The target is a GGDEF domain-containing protein from Streptomyces.

Target sequence: MGDSHTHGLAVLFFALRDFKAINTRFGHDAGDGVLVEVARRLGEAVRDGDTVARYGGDEFVVLADGLDAAGAHTAAVWMQDRIHLPIPLGDQTVRMHAGVGIAWAQCGTAPADILRAARGFSS

Starting minibinder: MRFRDSDRLVATLTLRRRDGEVRRLRGRIRYDEPSDDWREFIWDMLIEAIAAHQAGYDPTLEFEEEED

This is the structural model for those sequences.
């Protein structure tokens, strides 16, 4: 009887803030290292069957299924916190800040609009 | 300009329903194309996964590099 949990596909869009400054200060090889490490951390944070994709130079998308709204928020904060942990670059470390935008893939909303909303919220 | 030795990025979208029906879609892009093609490819595959979920499938979207 009361089994109407609202679960769905959460779209999480992460945007690294000031990533160009890393490339300017430490060079493109260091910037690439940051992107690889962020991708690794997101990959460790998702469950089997979830998607992690690098969308652009400093943007990442996660598709996470089976979460309610509170669960999607908790997962987004957890992943954001993982990104914020210090990242080793040779003999030094850097800290990146990421914005995260969350949209729920509700029926009746065009997928492109869902993606755009998540991306817009990540600013 | 060449960015990589690998020839292709392959996306596989596996769609499962509760009744056991399984469908697969594959997309490919060559790495020697402009970087805007990469962004468009990723965006389009994400669109397909979201649309499939809205239609009642449980999507799994995977990306892998392939050599020709």
């Amino acid at each position: 009887m009361g089994d109407s949990h609202t679960h769905g596909l959460a779209v999480l869009f992460f945007a690294l803030r000031d990533f160009k400054a890393i490339n300017t200060r430490f060079g493109h090889d260091a910037g690439d290292g940051v992107l690889v490490e962020v991708a690794r951390r997101l990959g460790e944070a998702v469950r089997d069957g979830d998607t992690v994709a690098r969308y652009g130079g400093d943007e990442f998308v996660v598709l996470a299924d089976g979460l309610d709204a509170a669960g999607a928020h908790t997962a987004a904060v957890w992943m954001q916190d993982r990104i914020h942990l210090p990242i080793p670059l040779g003999d030094q470390t850097v800290r990146m800040h990421a914005g995260v935008g969350i949209a729920w893939a509700q029926c009746g909303t065009a997928p492109a609009d869902i993606l755009r909303a998540a991306r817009g919220f990540s600013s | 300009m060449r960015f990589r030795d690998s020839d292709r990025l392959v996306a596989t979208l596996t769609l499962r329903r509760r009744d056991g029906e399984v469908r697969r879609l594959r997309g490919r892009i060559r790495y020697d194309e402009p970087s805007d093609d990469w962004r468009e490819f990723i965006w389009d595959m994400l669109i397909e996964a979201i649309a499939a979920h809205q239609a009642g499938y449980d999507p799994t979207l995977e990306f892998e590099e392939e050599e020709d």

Every structure and binding outcome here is a computer prediction, not a measurement.

## Trial 1

The starting design serves as the parent sequence. In its helix, Leu46 packs against target Val61, Leu63 and Leu115, and Ile47 against target Pro111 and Ala112; loop residue Arg4 has no steady partner. Would Arg4 to Ile, Leu46 to Ile and Ile47 to Leu tighten or loosen the grip?

Prediction: Loosen it greatly. No reliable bound structure emerges. Leucine and isoleucine branch differently, so these helix positions may need a particular shape as well as hydrophobicity.

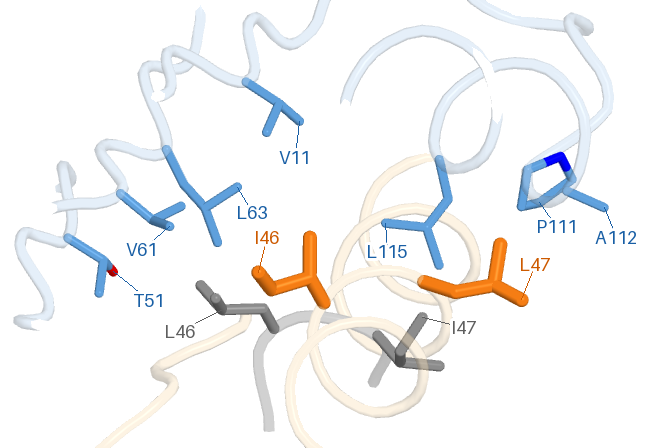
Leu46 to Ile and Ile47 to Leu near target Val61, Leu63, Pro111 and Leu115, with old side chains gray, new ones orange and target residues blue. These views use one predicted model apiece and draw its polar contacts as dashes; some don't hold up in repeat predictions, and the text doesn't count them.

## Trial 2

In the binder's helix, Arg39 touches target Tyr55 and pairs with Glu59, but sits near the like-charged Arg119. Binder His53 touches target Gly8 and Leu9 and hydrogen-bonds to Asp65; binder Phe3 has no steady contact. With Phe3 to Tyr, Arg39 to Trp and His53 to Tyr, is the complex more or less stable?

Prediction: More stable, and this becomes the parent sequence. Trp39 lies along target residues 54 to 57, while Tyr53 adds target Ala105 and hydrogen-bonds to the Leu9 backbone. Tyr3 only grazes target Arg54. Broader packing and less repulsion may outweigh the lost salt bridge and the lost contacts of binder Trp38 and Ile42.

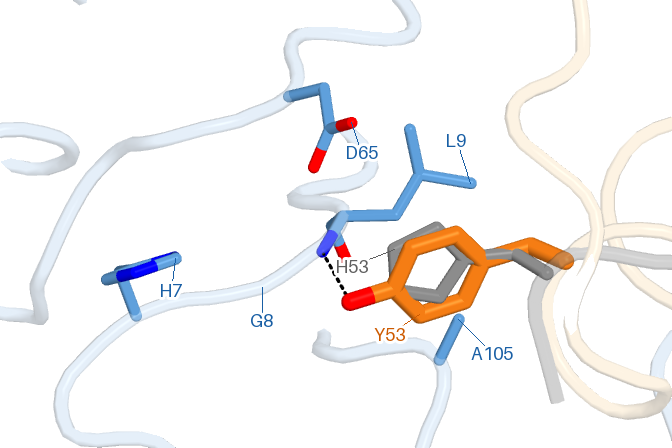
His53 to Tyr beside target Gly8, Leu9, Asp65 and Ala105.

## Trial 3

Binder Met1 grazes target Arg54, and binder Ile50 nestles among target Val11, Leu63, Pro111 and Leu115. Do Met1 to Leu, Ile50 to Val and Tyr53 to Phe raise, lower or preserve binding?

Prediction: Roughly preserve it, so the parent sequence stays. Val50 retains only target Pro111. Phe53 loses the hydrogen bond but keeps its packing and adds target His5, while Leu1 forms a backbone hydrogen bond with target Arg54. Gains and losses may cancel.

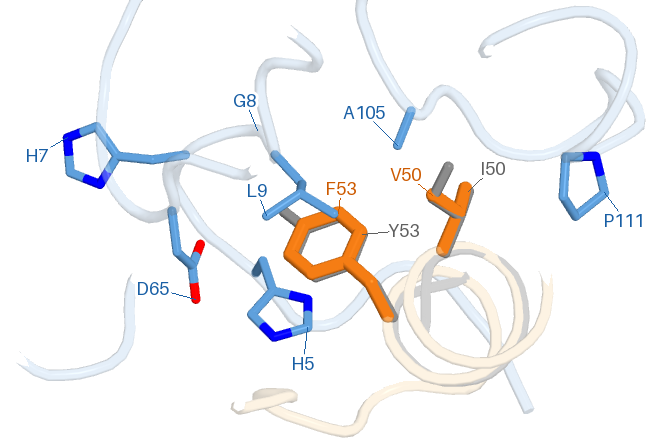
Tyr53 to Phe and Ile50 to Val near target His5, Leu9, Ala105 and Pro111.

## Trial 4

Binder strand residue Leu61 packs on target Thr51 and shares a backbone hydrogen bond with it. Would Leu61 to Glu, with the helix swaps Ile50 to Val and Tyr53 to Leu, be worth keeping?

Prediction: No, binding declines sharply, with no dependable placement on the target. Val50 was tolerated in trial 3, so suspicion falls on losing the ring at 53 or putting a charge at 61.

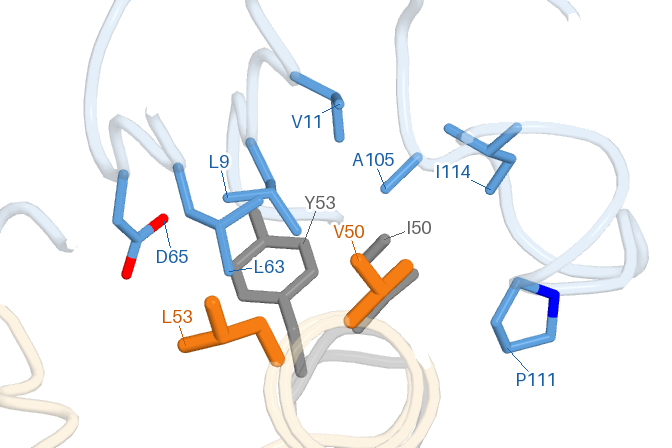
Ile50 to Val and Tyr53 to Leu near target Leu9, Val11, Ala105 and Pro111.

## Trial 5

Binder Asp44 makes no steady contact, Ile47 rests on target Pro111 and Ala112, and binder Leu61 on target Thr51. Would Asp44 to Tyr, Ile47 to Leu and Leu61 to Ile tighten or loosen the grip?

Prediction: Loosen it. Tyr44 finds no partner, Ile61 keeps the old contacts and Leu47 adds target Leu115, while binder Ile50 loses target Leu63. These modest changes do not clearly explain the decline.

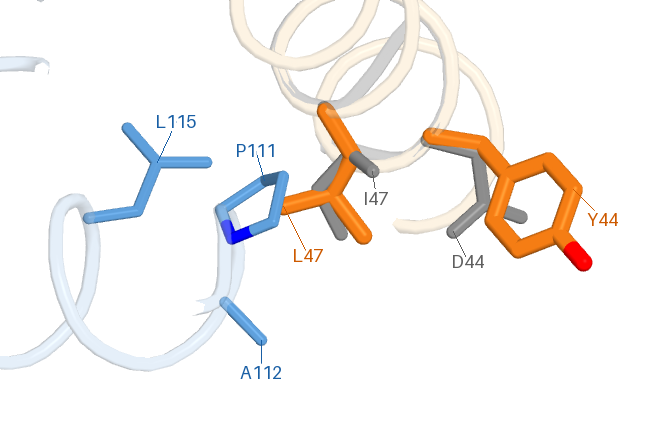
Ile47 to Leu and Asp44 to Tyr, with target Pro111, Ala112 and Leu115.

## Trial 6

Binder Met1 and Ala49 brush target Arg54 and Leu63, respectively, and binder Asp58 sits near the like-charged target Asp65. With Met1 to Leu, Ala49 to Val and Asp58 to Leu, is the complex more or less stable?

Prediction: Less stable, although the repulsion is gone. Leu1 packs on target Val52 and Ala53, and Val49 on target Leu63, but binder Ile50 and Tyr53 lose target Leu63 and Ala105. The bulkier valine may nudge the helix out of place.

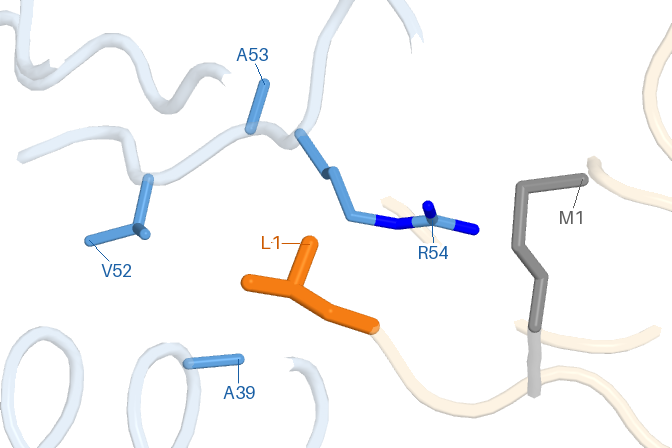
Met1 to Leu near target Val52, Ala53 and Arg54, with the old binder overlaid on the new pose.

## Trial 7

Binder Arg2 packs on target Val36, binder Pro59 skims target Gly49, and binder Asp37 has no steady partner. Do Arg2 to Leu, Asp37 to Ala and Pro59 to Ile raise, lower or preserve binding?

Prediction: Raise it, giving a new parent sequence. Leu2 only grazes target Val36, Ile59 lightly touches target Gly49 and Leu63, and Ala37 stays free, so contacts explain little. Isoleucine may suit the binder's strand better than proline, and alanine its helix better than aspartate.

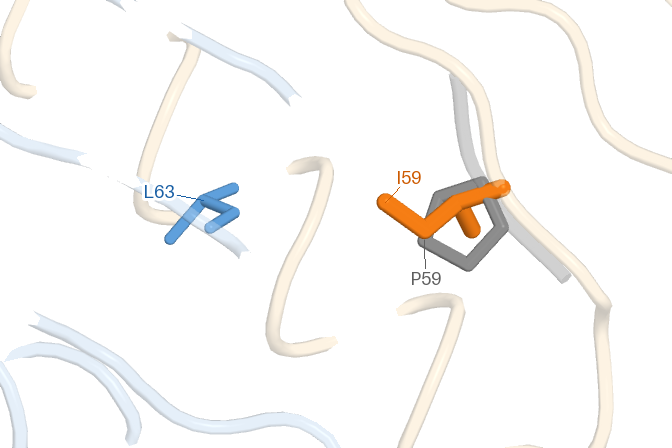
Pro59 to Ile beside target Leu63.

## Trial 8

Binder Leu2 and Ile59 touch the target lightly, while Leu61 packs on target Thr51. Would Leu2 to Met, Ile59 to Val and Leu61 to Gly be worth keeping?

Prediction: No, binding declines. Met2 packs on target Val36, but binder positions 50 and 59 lose target Leu63. Gly61 keeps the backbone hydrogen bond with no side chain to cover target Thr51, and its flexibility may also weaken the strand.

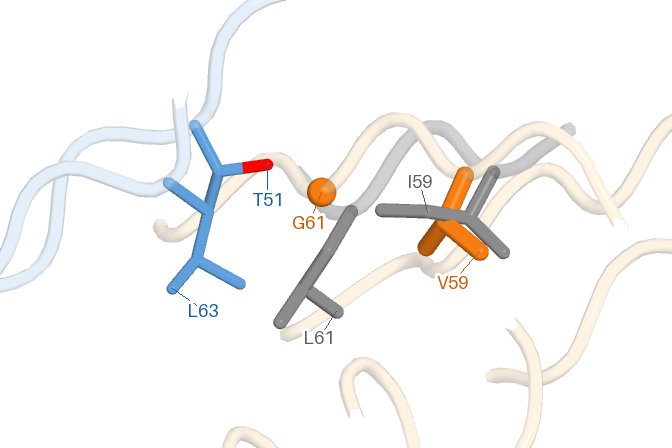
Leu61 to Gly and Ile59 to Val near target Thr51 and Leu63.

## Trial 9

Binder Leu46 sits among target Val61, Leu63 and Leu115, Tyr53 lies against target Leu9, and binder Phe63 covers target Thr51 and Ala53. Would Leu46 to Phe, Tyr53 to Leu and Phe63 to His tighten or loosen the grip?

Prediction: Loosen it greatly; no credible complex forms. Phe46 may overfill its site, Leu53 lacks a ring, and His63 makes a packing position more polar. Any could be responsible.

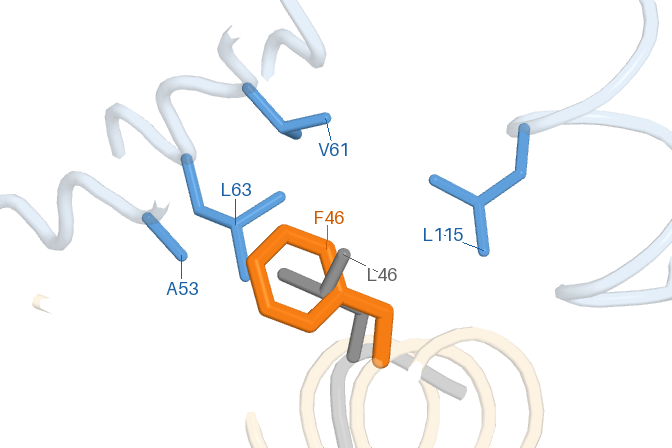
Leu46 to Phe among target Ala53, Val61, Leu63 and Leu115.

## Trial 10

Binder Leu2 brushes target Val36, Ile50 fills the hydrophobic patch around target Val11, and binder Leu61 holds target Thr51. With Leu2 to Ala, Ile50 to Val and Leu61 to His, is the complex more or less stable?

Prediction: Much less stable. Ala2 loses contact, Val50 reaches only target Pro111, and His61 merely skims target residues 49 to 51, without the backbone hydrogen bond. Weakening helix and strand contacts together may be especially costly.

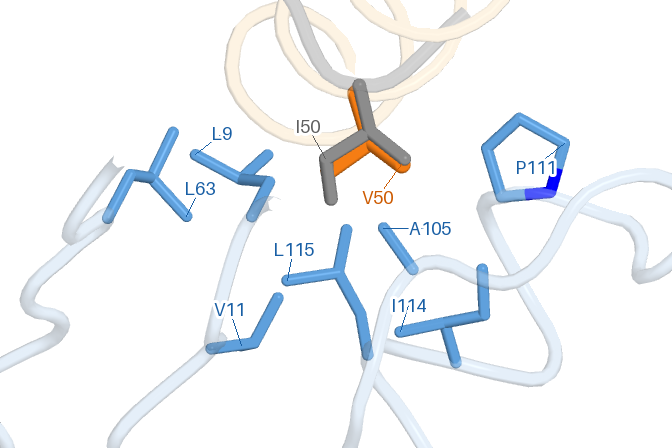
Ile50 to Val near target Val11, Leu63, Pro111 and Leu115.

## Trial 11

Binder Trp39 spans target residues 54 to 57, binder Ile47 touches target Pro111 and Ala112, and binder Arg8 has no steady contact. Do Arg8 to Trp, Trp39 to Gln and Ile47 to Val raise, lower or preserve binding?

Prediction: Raise it, and all three enter the parent sequence. Trp8 stays free, Val47 keeps both partners, and Gln39 packs only on target Tyr55. Binder Trp38 regains a hydrogen bond to the target's Arg54 backbone, binder Ile42 returns to target Tyr55, and Trp43 adds target Ala112. Smaller side chains may let the helix settle better, though binder Ile50 loses target Leu63.

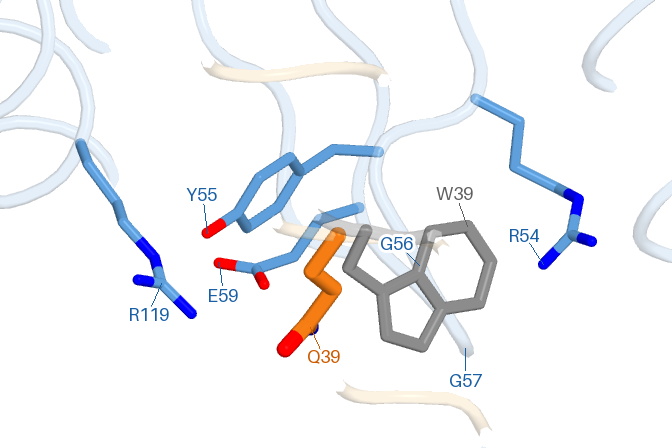
Trp39 to Gln near target Arg54, Tyr55, Glu59 and Arg119.

## Trial 12

Binder Ile42 packs on target Tyr55, binder Thr60 grazes target Gly49, and binder Tyr31 has no steady partner. Would Tyr31 to Asn, Ile42 to Thr and Thr60 to Ile be worth keeping?

Prediction: No, binding falls steeply, and the binder's position becomes uncertain. Threonine offers the target's tyrosine less hydrophobic surface and is poorer at forming helices, though the other swaps could contribute.

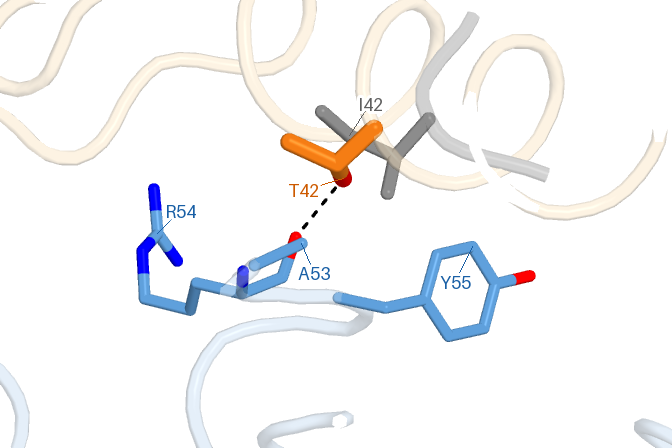
Ile42 to Thr near target Ala53, Arg54 and Tyr55.

## Trial 13

Binder Glu21 lies in a strand without steady target contact. Would Glu21 to Ser, again with Ile42 to Thr and Thr60 to Ile, tighten or loosen the grip?

Prediction: Loosen it greatly, again without a reliable complex. The repeat implicates the shared pair. Ile42 has the firmer contact and is the likelier cause, but neither swap is tested alone.

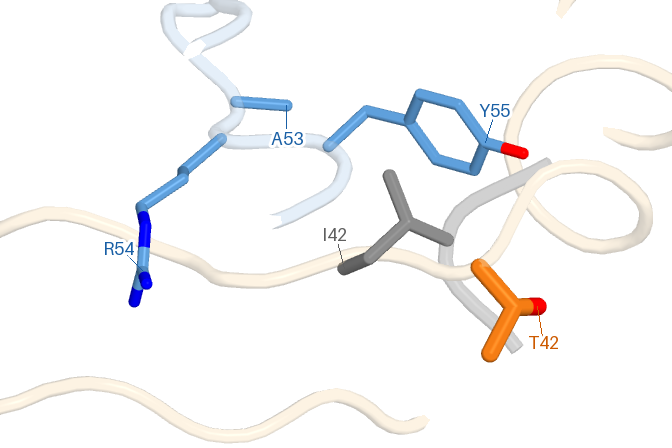
Ile42 to Thr beside target residues Ala53 through Tyr55.

## Trial 14

Binder Trp43 packs on target Tyr55, Ala112, Leu115 and Arg116; loop residues Arg4 and Glu67 have no steady partners. With Arg4 to Gly, Trp43 to Phe and Glu67 to Asp, is the complex more or less stable?

Prediction: About equally stable, so the parent sequence stays. Phe43 keeps the same partners, and binder Ile50 regains target Leu63. A smaller aromatic ring appears sufficient here.

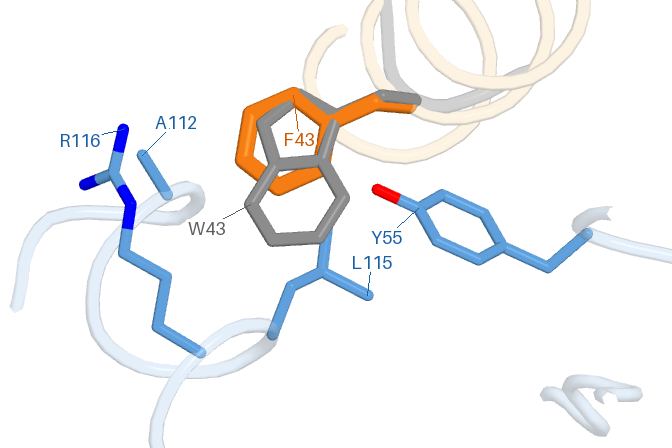
Trp43 to Phe among target Tyr55, Ala112, Leu115 and Arg116.

## Trial 15

Binder Leu46 and Ile50 flank target Leu115, and binder Phe63 rests on target Thr51 and Ala53. Do Leu46 to Ile, Ile50 to Phe and Phe63 to Trp raise, lower or preserve binding?

Prediction: Lower it sharply, leaving no trustworthy bound structure. Larger rings may crowd the interface, and Ile46 repeats the change in branching from trial 1.

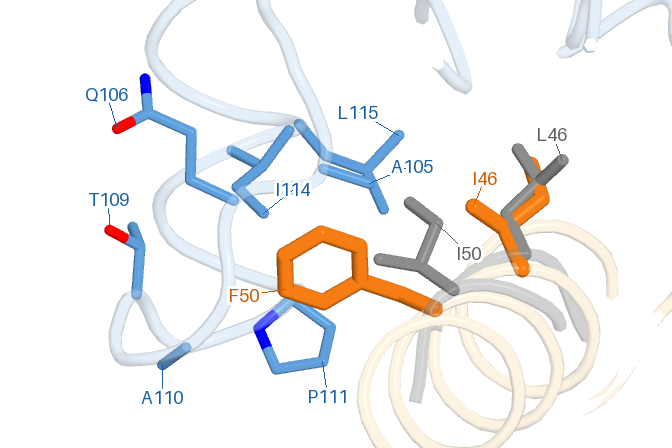
Ile50 to Phe and Leu46 to Ile near target Pro111, Ile114 and Leu115, with the variant overlaid on the earlier pose.

## Trial 16

Binder Ile50 touches target Val11, Pro111 and Leu115, while binder Leu61 and Phe63 share target Thr51. Would Ile50 to Val, Leu61 to Ala and Phe63 to Leu be worth keeping?

Prediction: No, binding declines greatly. The binder shifts: Val50 trades target Val11 for Ala105, Ala61 retains only its backbone hydrogen bond, and binder Leu46 loses target Leu63. Binder Leu63 keeps its position's partners, but shrinking three side chains probably leaves too loose a fit.

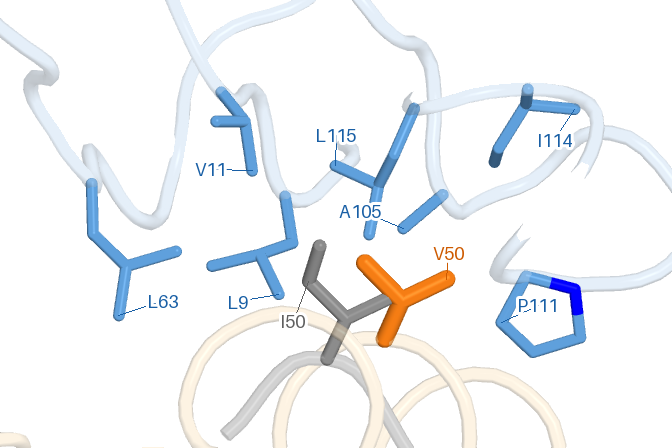
Ile50 to Val near target Val11, Ala105, Pro111 and Leu115.

## Trial 17

Binder Gln54 hydrogen-bonds to the backbone of target Gln106 and Thr109 and packs on Pro111. Binder Ile42 touches target Tyr55, and Val47 target Pro111 and Ala112. Would Ile42 to Lys, Val47 to Ile and Gln54 to Ser tighten or loosen the grip?

Prediction: Loosen it greatly. Ser54 seems too short to make glutamine's hydrogen bonds. Lys42 leaves target Tyr55 and bonds to the Arg54 backbone, which binder Trp38 loses. Ile47 keeps its contacts and served in earlier parent sequences, making it the least likely cause.

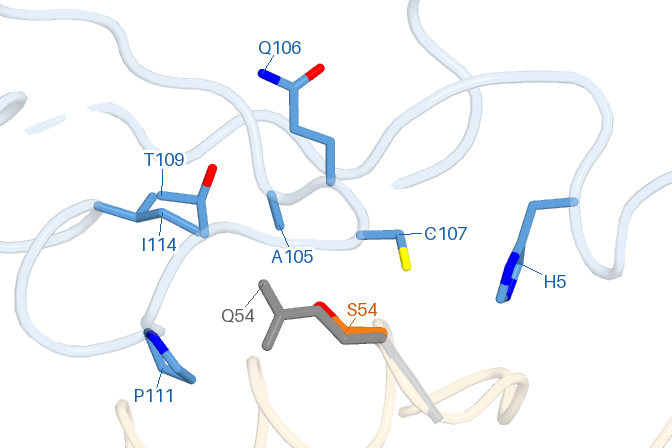
Gln54 to Ser near target Ala105, Gln106, Thr109 and Pro111.

## Trial 18

Binder Trp38 hydrogen-bonds to the target's Arg54 backbone, while binder Val47 and Ile50 share target Pro111. With Trp38 to His, Val47 to Met and Ile50 to Tyr, is the complex more or less stable?

Prediction: Much less stable, with no convincing bound arrangement. Tyr50 may be too bulky for its site, like phenylalanine in trial 15, though the other swaps could also disturb the helix's fit.

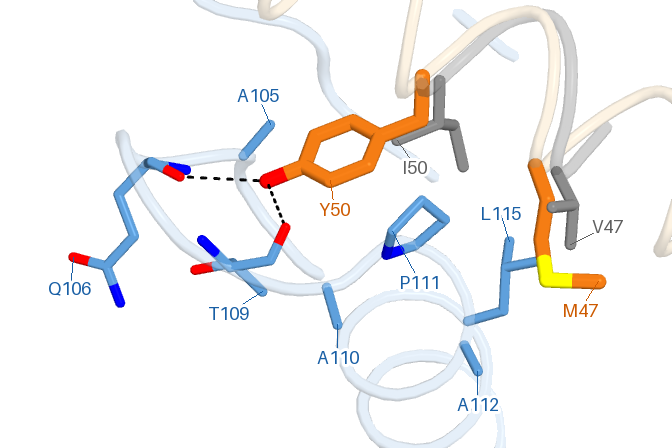
Ile50 to Tyr and Val47 to Met near target Pro111, Ala112 and Leu115.

## Trial 19

Binder Leu2 now packs on target Asp32 and shares a backbone hydrogen bond with it. Binder Ala49 grazes target Leu63, and Ile50 packs against target Val11, Pro111 and Leu115. Do Leu2 to Ile, Ala49 to Gly and Ile50 to Ala raise, lower or preserve binding?

Prediction: Lower it sharply; the binder finds no dependable position. Ala50 probably leaves a cavity, while Gly49 may destabilize the helix beside it.

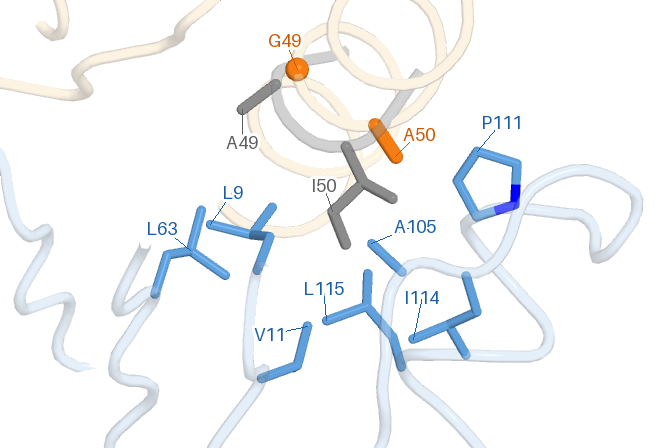
Ile50 to Ala and Ala49 to Gly near target Val11, Leu63 and Leu115, with the variant overlaid on the earlier pose.

## What the predictions favor

The best design comes from trial 11 and is predicted to bind far better than the start, with a confidently modelled interface. It carries Arg2 to Leu, Phe3 to Tyr, Arg8 to Trp, Asp37 to Ala, Arg39 to Gln, Ile47 to Val, His53 to Tyr and Pro59 to Ile.

Final sequence: MLYRDSDWLVATLTLRRRDGEVRRLRGRIRYDEPSDAWQEFIWDMLVEAIAAYQAGYDITLEFEEEED

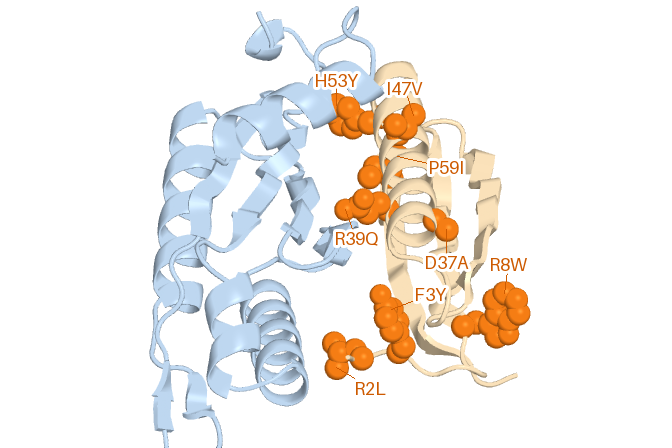
The final complex, with the target pale blue, the binder pale orange and side chains that differ from the start as orange spheres.

Since swaps come in groups, individual preferences are inferences. The predictions favor a binder helix with medium hydrophobic side chains at its center: Ile42 on target Tyr55, Leu46 against target Val61, Leu63 and Leu115, Val47 on target Pro111, and Ile50 against target Val11. Binder positions 43 and 53 suit aromatic rings, with phenylalanine tolerated at either, and position 39 suits neutral glutamine.

Binder Trp38 and Gln54 anchor the helix ends through hydrogen bonds to the target's backbone. Alongside, binder Leu61 and Phe63 hold a strand against target Thr51 and Ala53.

The predictions disfavor rings or alanine at binder position 50, polar residues at 42, leucine at 53, a short side chain at 54, and every tested replacement of Leu46, Leu61 or Phe63. This target appears to reward a close fit more than added bulk.